# Side-chain changes in a nanobody directed at a DUF3558 domain protein

The target is a DUF3558 domain-containing protein from the Terrabacteria group.

Target sequence: MPSSQPRTSRWAIVVLTALAVTSCHVPNTAAPAPSTAPGDLPVGTSSAAMPKPDTCKLGTRDGQPLPDPHCTPGAVNPAVRQDTIKDTICKTGWTKTVRPPTSKTNTMKAASARSYDLAPGDKGEYDHLVSLELGGAPDDPRNLWVEPGTIPNPKDAVENKLHAAVCSGLIQLAPAQKAIAGNWVTAFDTVGLRVAGGKVCLRDKPTSCVNGHRGDEDGN

Starting nanobody (VHH) sequence: QVQLVESGGGLVQAGGSLRLSCAASRSSVRILAFGWYRQAPGKQRELVADIDRRGSTNYADSVKGRFTIARDNAKNTAYLQMNSLKPEDTAVYYCNALTLSGPSGVLWGQGTQVTVSS

Computed backbone of the complex, before any changes:
Amino acid sequence: MPSSQPRTSRWAIVVLTALAVTSCHVPNTAAPAPSTAPGDLPVGTSSAAMPKPDTCKLGTRDGQPLPDPHCTPGAVNPAVRQDTIKDTICKTGWTKTVRPPTSKTNTMKAASARSYDLAPGDKGEYDHLVSLELGGAPDDPRNLWVEPGTIPNPKDAVENKLHAAVCSGLIQLAPAQKAIAGNWVTAFDTVGLRVAGGKVCLRDKPTSCVNGHRGDEDGN
Amino acid sequence: QVQLVESGGGLVQAGGSLRLSCAASRSSVRILAFGWYRQAPGKQRELVADIDRRGSTNYADSVKGRFTIARDNAKNTAYLQMNSLKPEDTAVYYCNALTLSGPSGVLWGQGTQVTVSS
């Protein structure tokens, strides 16, 4: 009788797997291991943990706000790679397809404000550090922060000009992402760009220029 | 609508002292951080010192031990005490502030001249 029914192998595996799997069935936590190399930005997930209250400190560069890299290092959308930019960030309207719903980001904004020790009445934009038009993770708290802003917001201009430079081939995607995440104020210097006459140019080759975009794709 | 008003600049001999003040025009506005920057003719603007809401400070290496930044949260005012002044401290000094009030979250003052004669 043995027959085989040892489905045991199968059913017992099912039973054993049920027993073993119940012990191992954790909620989908696939997000935990995003970074693969030193200096790479984390790969974004929609379930990354919020920083604890009062553990983040706003920085400054040249009088402009910076996030705390412990809390907000930046994170990237895995669908946006150098070989996919034509079908993603460089395609008109694409950022609208990945923008998270406000109901999710409002909860994240409140937690981010508590992490940065902001008062309940403090107002600011809950903004992507690596913008959607540069392939930033849409709803990962490591890529979102409550930013003191001005109108016009100089970070928006940096994002739009980096986007134009990436989509024209003047610079590569990954360096642009790392530069804006590391220090958005100095990002042009970091990737060797300057703005001249409304154009974005290579600093060392002033005739290698492209027109800057106005940011119609991801304006906030 | 919030403005930053600097005062306390002027002419002083090397080795002397000055105290700069920067007052936000509305006391009800929360200032997250104050900073002092300076710009000498032909040079880029540079950080001198900054101070956050909790009183944590940061100084440029060129001024450490000589300058002290402080803030009075009740008056929404920052101060820069400048001691042992050198001719290379000559610059226009600008106050900067970060706030989450309204659309202008980054504020700059008009600047105050500091001239250190040798």

The site consists mainly of loops and short strands, spanning target residues Asp54 to Pro65, Tyr116 to Gly124 and Val146 to Thr150. Numbering is sequential along each chain and follows no antibody scheme. All structures and binding effects are computed from modelled interfaces, not measured. Each step modifies the baseline, meaning the best design so far. Changed residues always belong to the binder.

## 1. Leu32 to Ser

Leu32, in CDR1, rests against target Leu118. After the change to Ser, the binder is predicted to hold the target more loosely than the baseline does. Serine only grazes target Leu58 and Leu118, and is probably too small and polar to cover them. Leu32 stays.

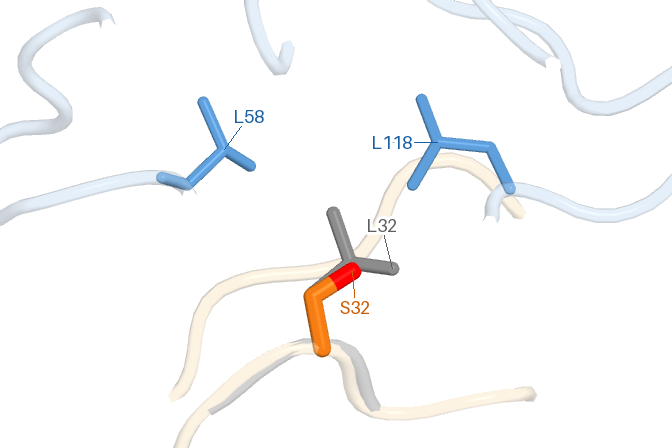
Leu32 to Ser near target Leu58 and Leu118, with the old binder overlaid on the new pose (old side chain gray, new orange, target blue). The close-ups each come from a single predicted structure, whose polar contacts are dashed; the text counts only contacts that most of the models share.

## 2. Val106 to Tyr

Val106, in CDR3, lies against target Gln64 and Thr150. Following its replacement by Tyr, predicted binding is far worse. The model cannot place this variant reliably, so crowding by the large ring is only a conjecture. The change is dropped.

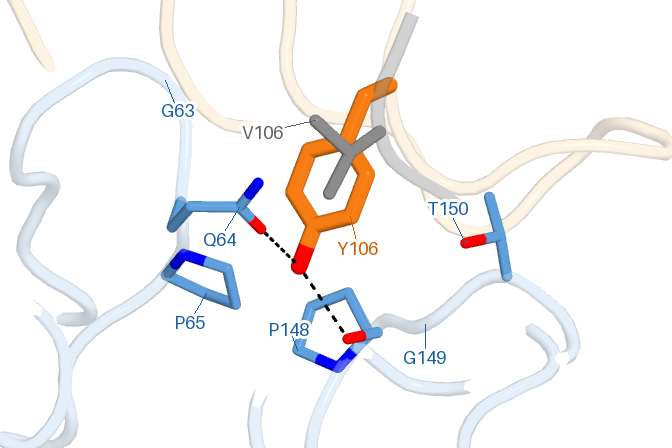
Val106 to Tyr, with target Gly63 to Pro65 and Pro148 to Thr150.

## 3. Val106 to Ser

The same valine, between target Gln64 and Thr150, becomes Ser. The binder's predicted grip is thereby greatly loosened. Serine hydrogen-bonds to the target Gly63 backbone, but binder Asn96 and Gly105 lose their bonds to target Gly63 and Gly149. Valine's compact nonpolar shape may hold this part of CDR3 in register, and it is retained.

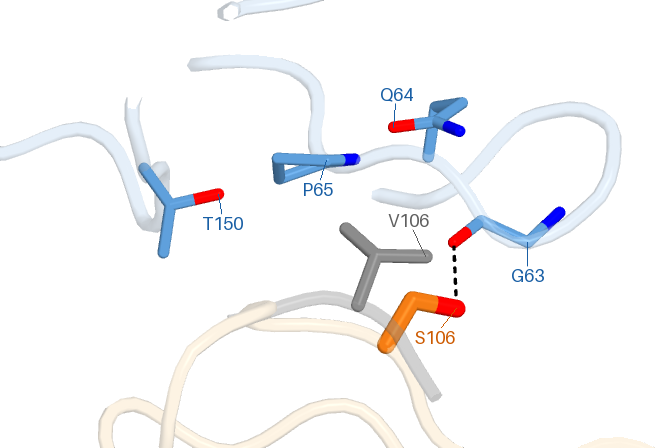
Val106 to Ser, with target Gly63, Gln64, Pro65 and Thr150.

## 4. Ala33 to Phe and Leu100 to Phe

Ala33, in CDR1, has no lasting target contact. Leu100, in CDR3, touches target Leu118, Asp122, Lys123 and Pro148 and forms a backbone hydrogen bond with Lys123. With Phe at both positions, affinity is expected to rise.

Phe33 covers target Leu58, Gly59 and Thr60. Phe100 gives up the backbone bond but keeps leucine's neighbors and adds target Leu58, Gly124, Val146 and Glu147. Both rings plausibly bury more nonpolar surface, although this step cannot separate their contributions. The pair enters the baseline.

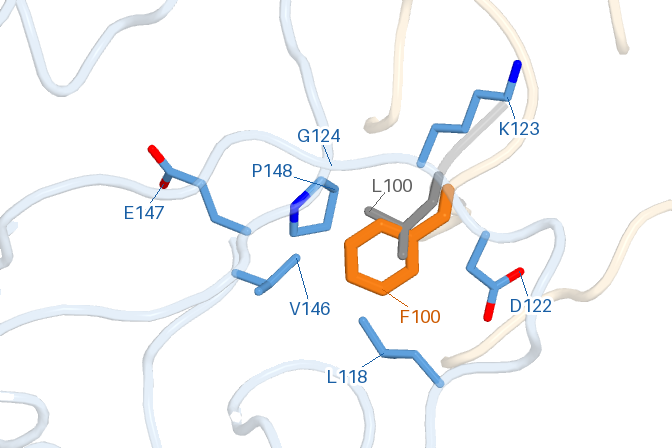
Leu100 to Phe, with target Leu118, Asp122 to Gly124 and Val146 to Pro148.

## 5. Leu98 to Arg

Leu98, in CDR3, sits against target Pro65. When Arg replaces it, predicted affinity falls sharply. Arginine still touches Pro65 and hydrogen-bonds to target Gln64 and the Pro148 backbone, but the pose shifts and binder Arg54 loses its salt bridge to target Asp54. A long, charged side chain appears ill suited to this spot, and Leu98 remains.

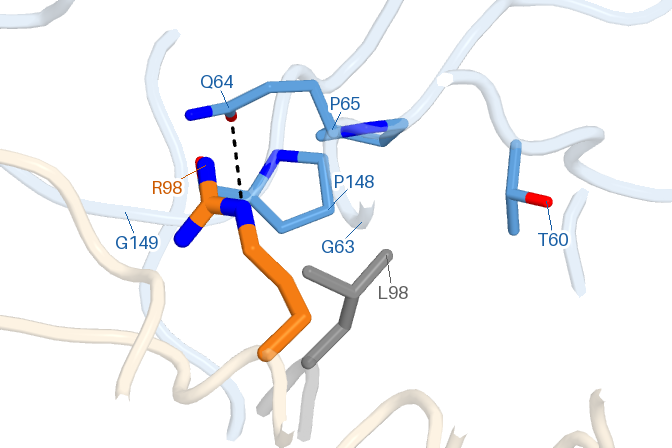
Leu98 to Arg, with target Thr60, Gly63 to Pro65, Pro148 and Gly149.

## 6. Gly105 to Met

Gly105, in CDR3, shares a backbone hydrogen bond with target Gly149. After the change to Met, the modelled hold is looser than the baseline's. Methionine touches target Pro148 and Gly149, but the bond disappears. Glycine probably lets the two backbones approach closely, and it is kept.

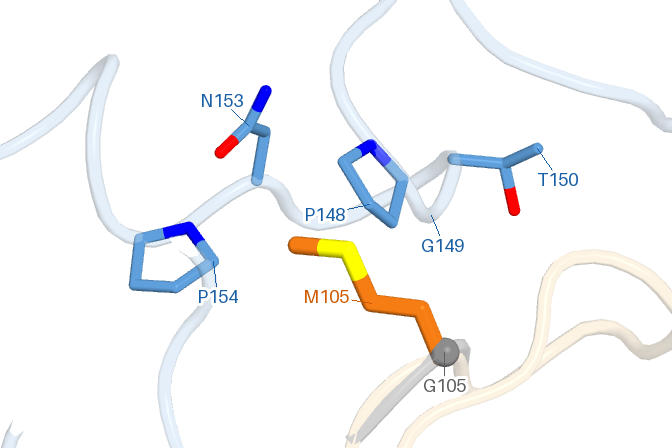
Gly105 to Met near target Pro148 to Thr150, Asn153 and Pro154, with the old binder overlaid on the new pose.

## 7. Arg30 to Lys

Arg30, in CDR1, touches target Ala119 and forms a salt bridge with target Asp122. Following the change to Lys, the target is predicted to be bound about as well as before. Lysine keeps the salt bridge without the Ala119 contact, suggesting that either positive side chain serves. The baseline keeps Arg30.

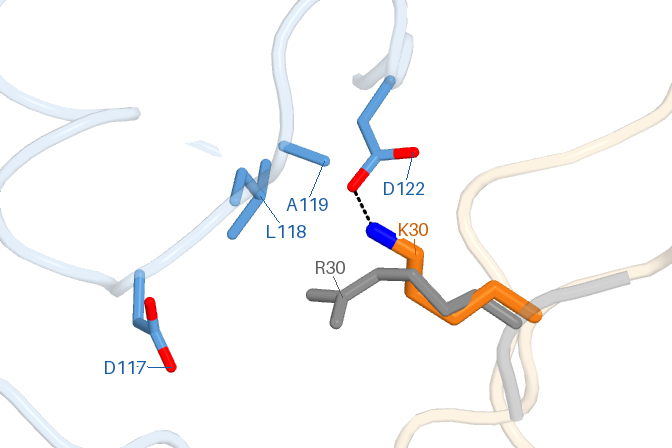
Arg30 to Lys, with target Asp117 to Ala119 and Asp122.

## 8. Leu32 to Tyr and Asp50 to Trp

Leu32 now only brushes target Leu58, while Asp50, in CDR2, hydrogen-bonds to target Thr60. They become Tyr and Trp, respectively, and the computed grip tightens.

Tyr32 reaches target Leu118, Trp50 lies against Thr60 in place of the hydrogen bond, and binder Leu98 gains target Pro148. Broader aromatic coverage is a likely reason, but neither change is tested alone. Both are carried forward.

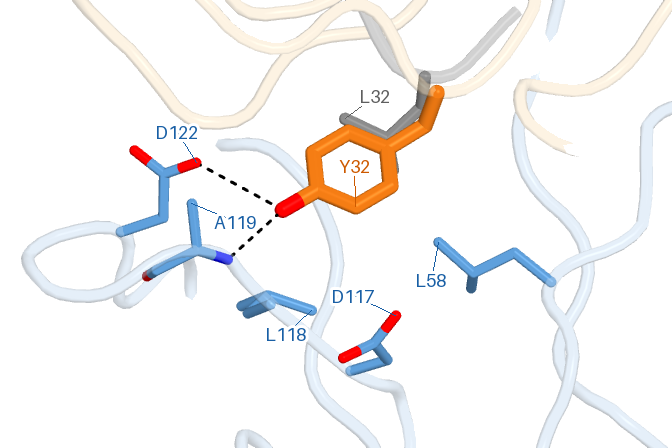
Leu32 to Tyr, with target Leu58, Asp117 to Ala119 and Asp122.

## 9. Phe34 to Met

Phe34, in CDR1, makes no persistent contact with the target. Should the binder carry Met here, its affinity is predicted to rise. Methionine also stays clear of the target, so direct contacts do not explain the gain.

Binder Tyr32 trades target Leu118 for a hydrogen bond to the Asp117 backbone, and binder Val106 gains target Pro65, while binder Arg54 loses its salt bridge to Asp117. Repacking within the nanobody may reposition its loops. Met34 joins the baseline.

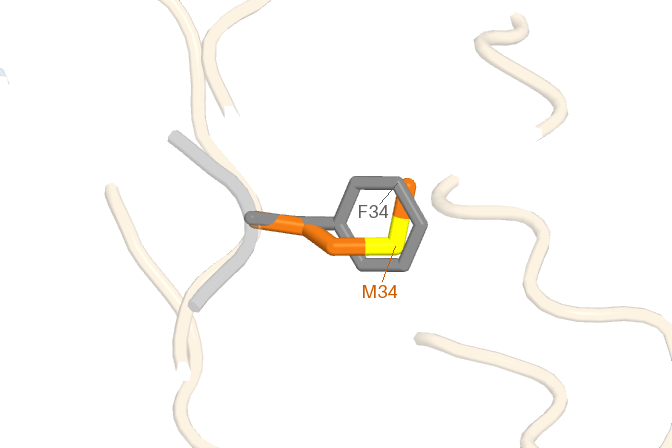
Phe34 to Met, with no target residue close enough to be drawn.

## 10. Val106 to Ile

Val106 now touches target Pro65 and Thr150. When it is lengthened to Ile, predicted affinity falls. Isoleucine has the same neighbors, though binder Tyr32 loses target Leu58. The contacts offer no clear cause, but the Tyr and Ser results also suggest a close fit to valine, which stays.

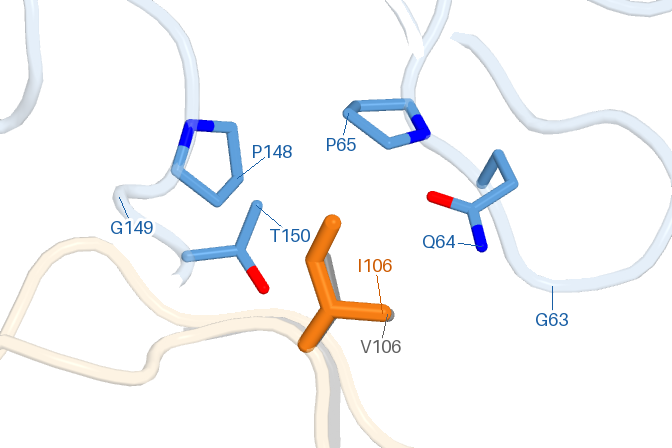
Val106 to Ile, with target Gly63 to Pro65 and Pro148 to Thr150.

## 11. Phe33 to Trp

Phe33 lies across target Leu58, Gly59 and Thr60. After the change to Trp, the binder is expected to hold on more loosely. The larger ring touches target Thr60 and Gly63 but leaves Leu58 and Gly59, and binder Val106 loses target Pro65 and Thr150. Tryptophan may be too broad to lie flat here, and the change is discarded.

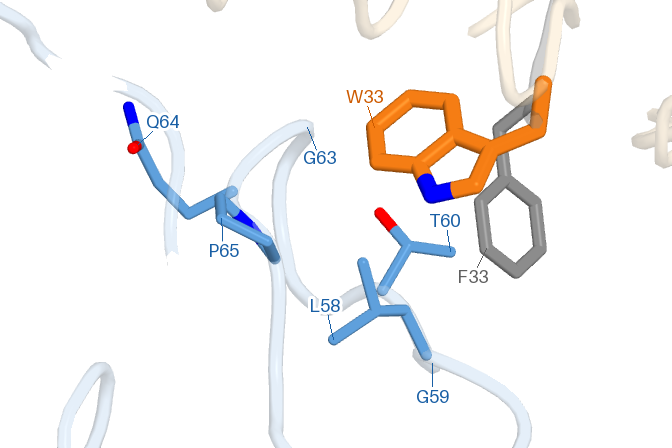
Phe33 to Trp, with target Leu58 to Thr60 and Gly63 to Pro65.

## 12. Phe100 to Trp and Val106 to Arg

Phe100 occupies a pocket lined by target Leu58, Leu118, Asp122, Lys123 and Val146 to Pro148, and Val106 touches target Pro65 and Thr150. Following the changes to Trp and Arg, predicted binding is much worse.

Trp100 retains the pocket contacts. Arg106 hydrogen-bonds to target Gln64 and the Gly63 backbone, while binder Asn96 loses Gly63, echoing step 3. Arginine is thus the likelier cause, although tryptophan cannot be cleared. Neither is kept.

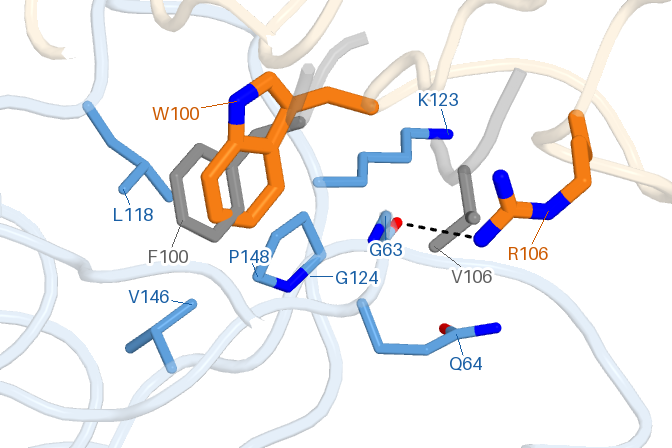
Phe100 to Trp and Val106 to Arg, with target Gly63, Gln64, Leu118, Lys123, Gly124, Val146 and Pro148.

## 13. Arg53 to Gln

Arg53, in CDR2, makes only glancing contact with target Asp117. It becomes Gln, and the modelled grip loosens. Glutamine has no stable target contact. Losing a positive charge near the aspartate may matter, but the contacts give little evidence for this. Arg53 is retained.

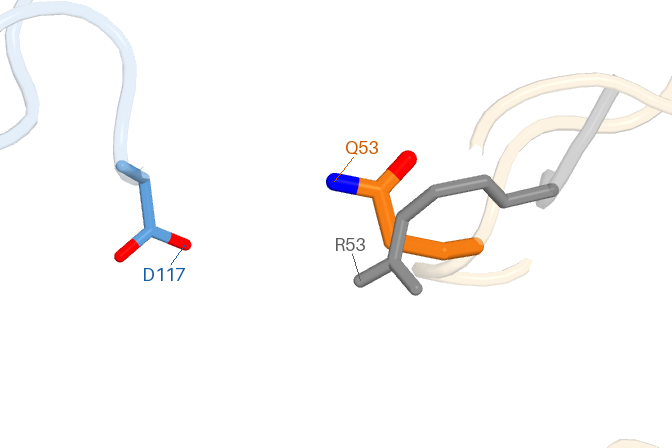
Arg53 to Gln, with target Asp117.

## 14. Phe100 to Met

Phe100 spans its pocket from target Leu58 to Pro148. With Met there, affinity is expected to fall steeply. Methionine keeps target Leu118, Asp122 and Pro148 and restores the backbone bond to Lys123, but misses Leu58, Val146 and Glu147. This single change suggests that filling the pocket outweighs that bond. Phe100 stays.

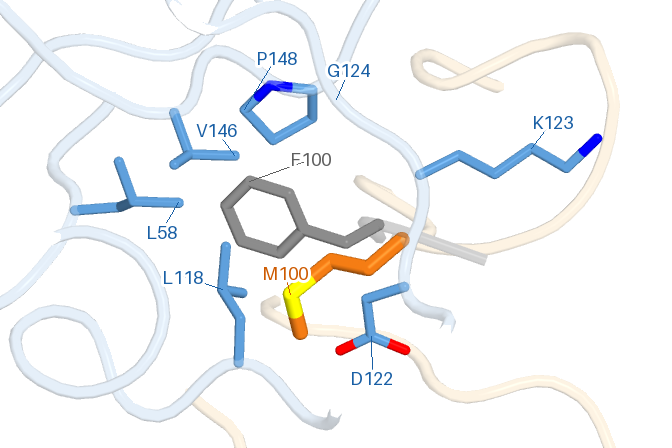
Phe100 to Met, with target Leu58, Leu118, Asp122 to Gly124, Val146 and Pro148.

## 15. Arg30 to Gly and Phe100 to Val

Arg30 now touches target Ala119 and engages target Asp117 through a salt bridge and a backbone hydrogen bond, while Phe100 fills its pocket. When Gly and Val replace them, predicted affinity drops greatly.

Gly30 makes no lasting contact, and Val100 keeps only target Asp122 and a backbone bond to Lys123. The pose shifts, and binder Asp52 loses its salt bridge to target Lys57. Either truncation could contribute, and both are dropped.

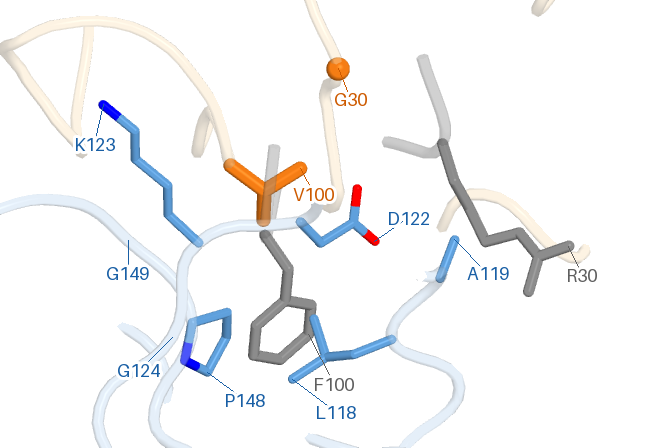
Phe100 to Val and Arg30 to Gly, with target Leu118, Ala119, Asp122 to Gly124, Pro148 and Gly149.

## 16. Phe100 to Leu and Val106 to Ile

Phe100, in the pocket, reverts to Leu, and Val106, against target Pro65 and Thr150, becomes Ile. After these changes, the predicted hold is far looser than the baseline's.

Leu100 makes the same reduced contacts as methionine, Ile106 touches target Gln64 instead, and the pose shifts. Isoleucine alone is less damaging, so the underfilled pocket probably adds to the loss. Neither change is adopted.

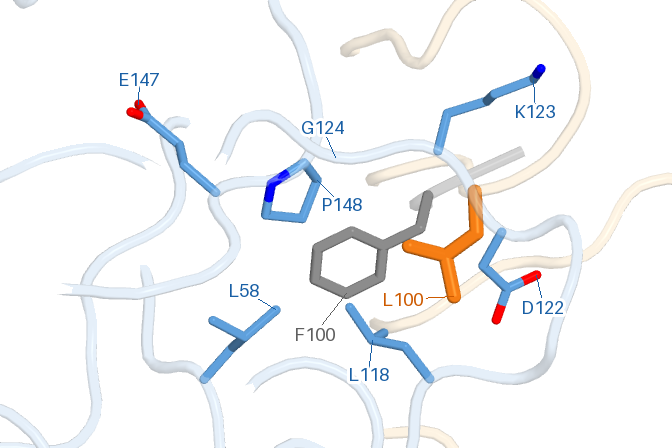
Phe100 to Leu, with target Leu58, Leu118, Asp122 to Gly124, Glu147 and Pro148.

## Final design and target preferences

The best design comes from step 9 and differs from the start by Tyr32, Phe33, Met34, Trp50 and Phe100. It is predicted to bind far better than the starting nanobody, and its interface is modelled with confidence.

Final sequence: QVQLVESGGGLVQAGGSLRLSCAASRSSVRIYFMGWYRQAPGKQRELVAWIDRRGSTNYADSVKGRFTIARDNAKNTAYLQMNSLKPEDTAVYYCNALTFSGPSGVLWGQGTQVTVSS

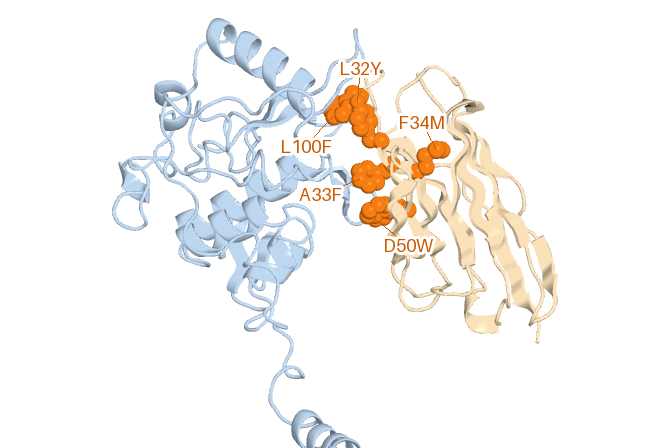
The final complex, with the target pale blue, the binder pale orange and the changed side chains as orange spheres.

The predictions favor aromatic coverage of target Leu58 to Thr60 and the pocket between Leu118 and Pro148. Phe at binder position 100 has the clearest support, and Phe outperforms Trp at 33. Tyr32 and Trp50 are supported only as a pair, and Met34 appears to help indirectly.

Binder Leu98, Gly105 and Val106 are favored against target Pro65, Gly149 and Thr150, with binder Tyr37 and Asn96 bonded to the target Gly63 backbone. Positive side chains at binder positions 30 and 53 appear to suit the acidic loop carrying target Asp117 and Asp122, while binder Asp52 pairs with target Lys57.

The predictions disfavor smaller, nonaromatic residues at binder position 100, Ser at 32, Arg at 98, Met at 105 and every replacement tried at 106. New hydrogen bonds from positions 98 and 106 do not make up for a disturbed fit.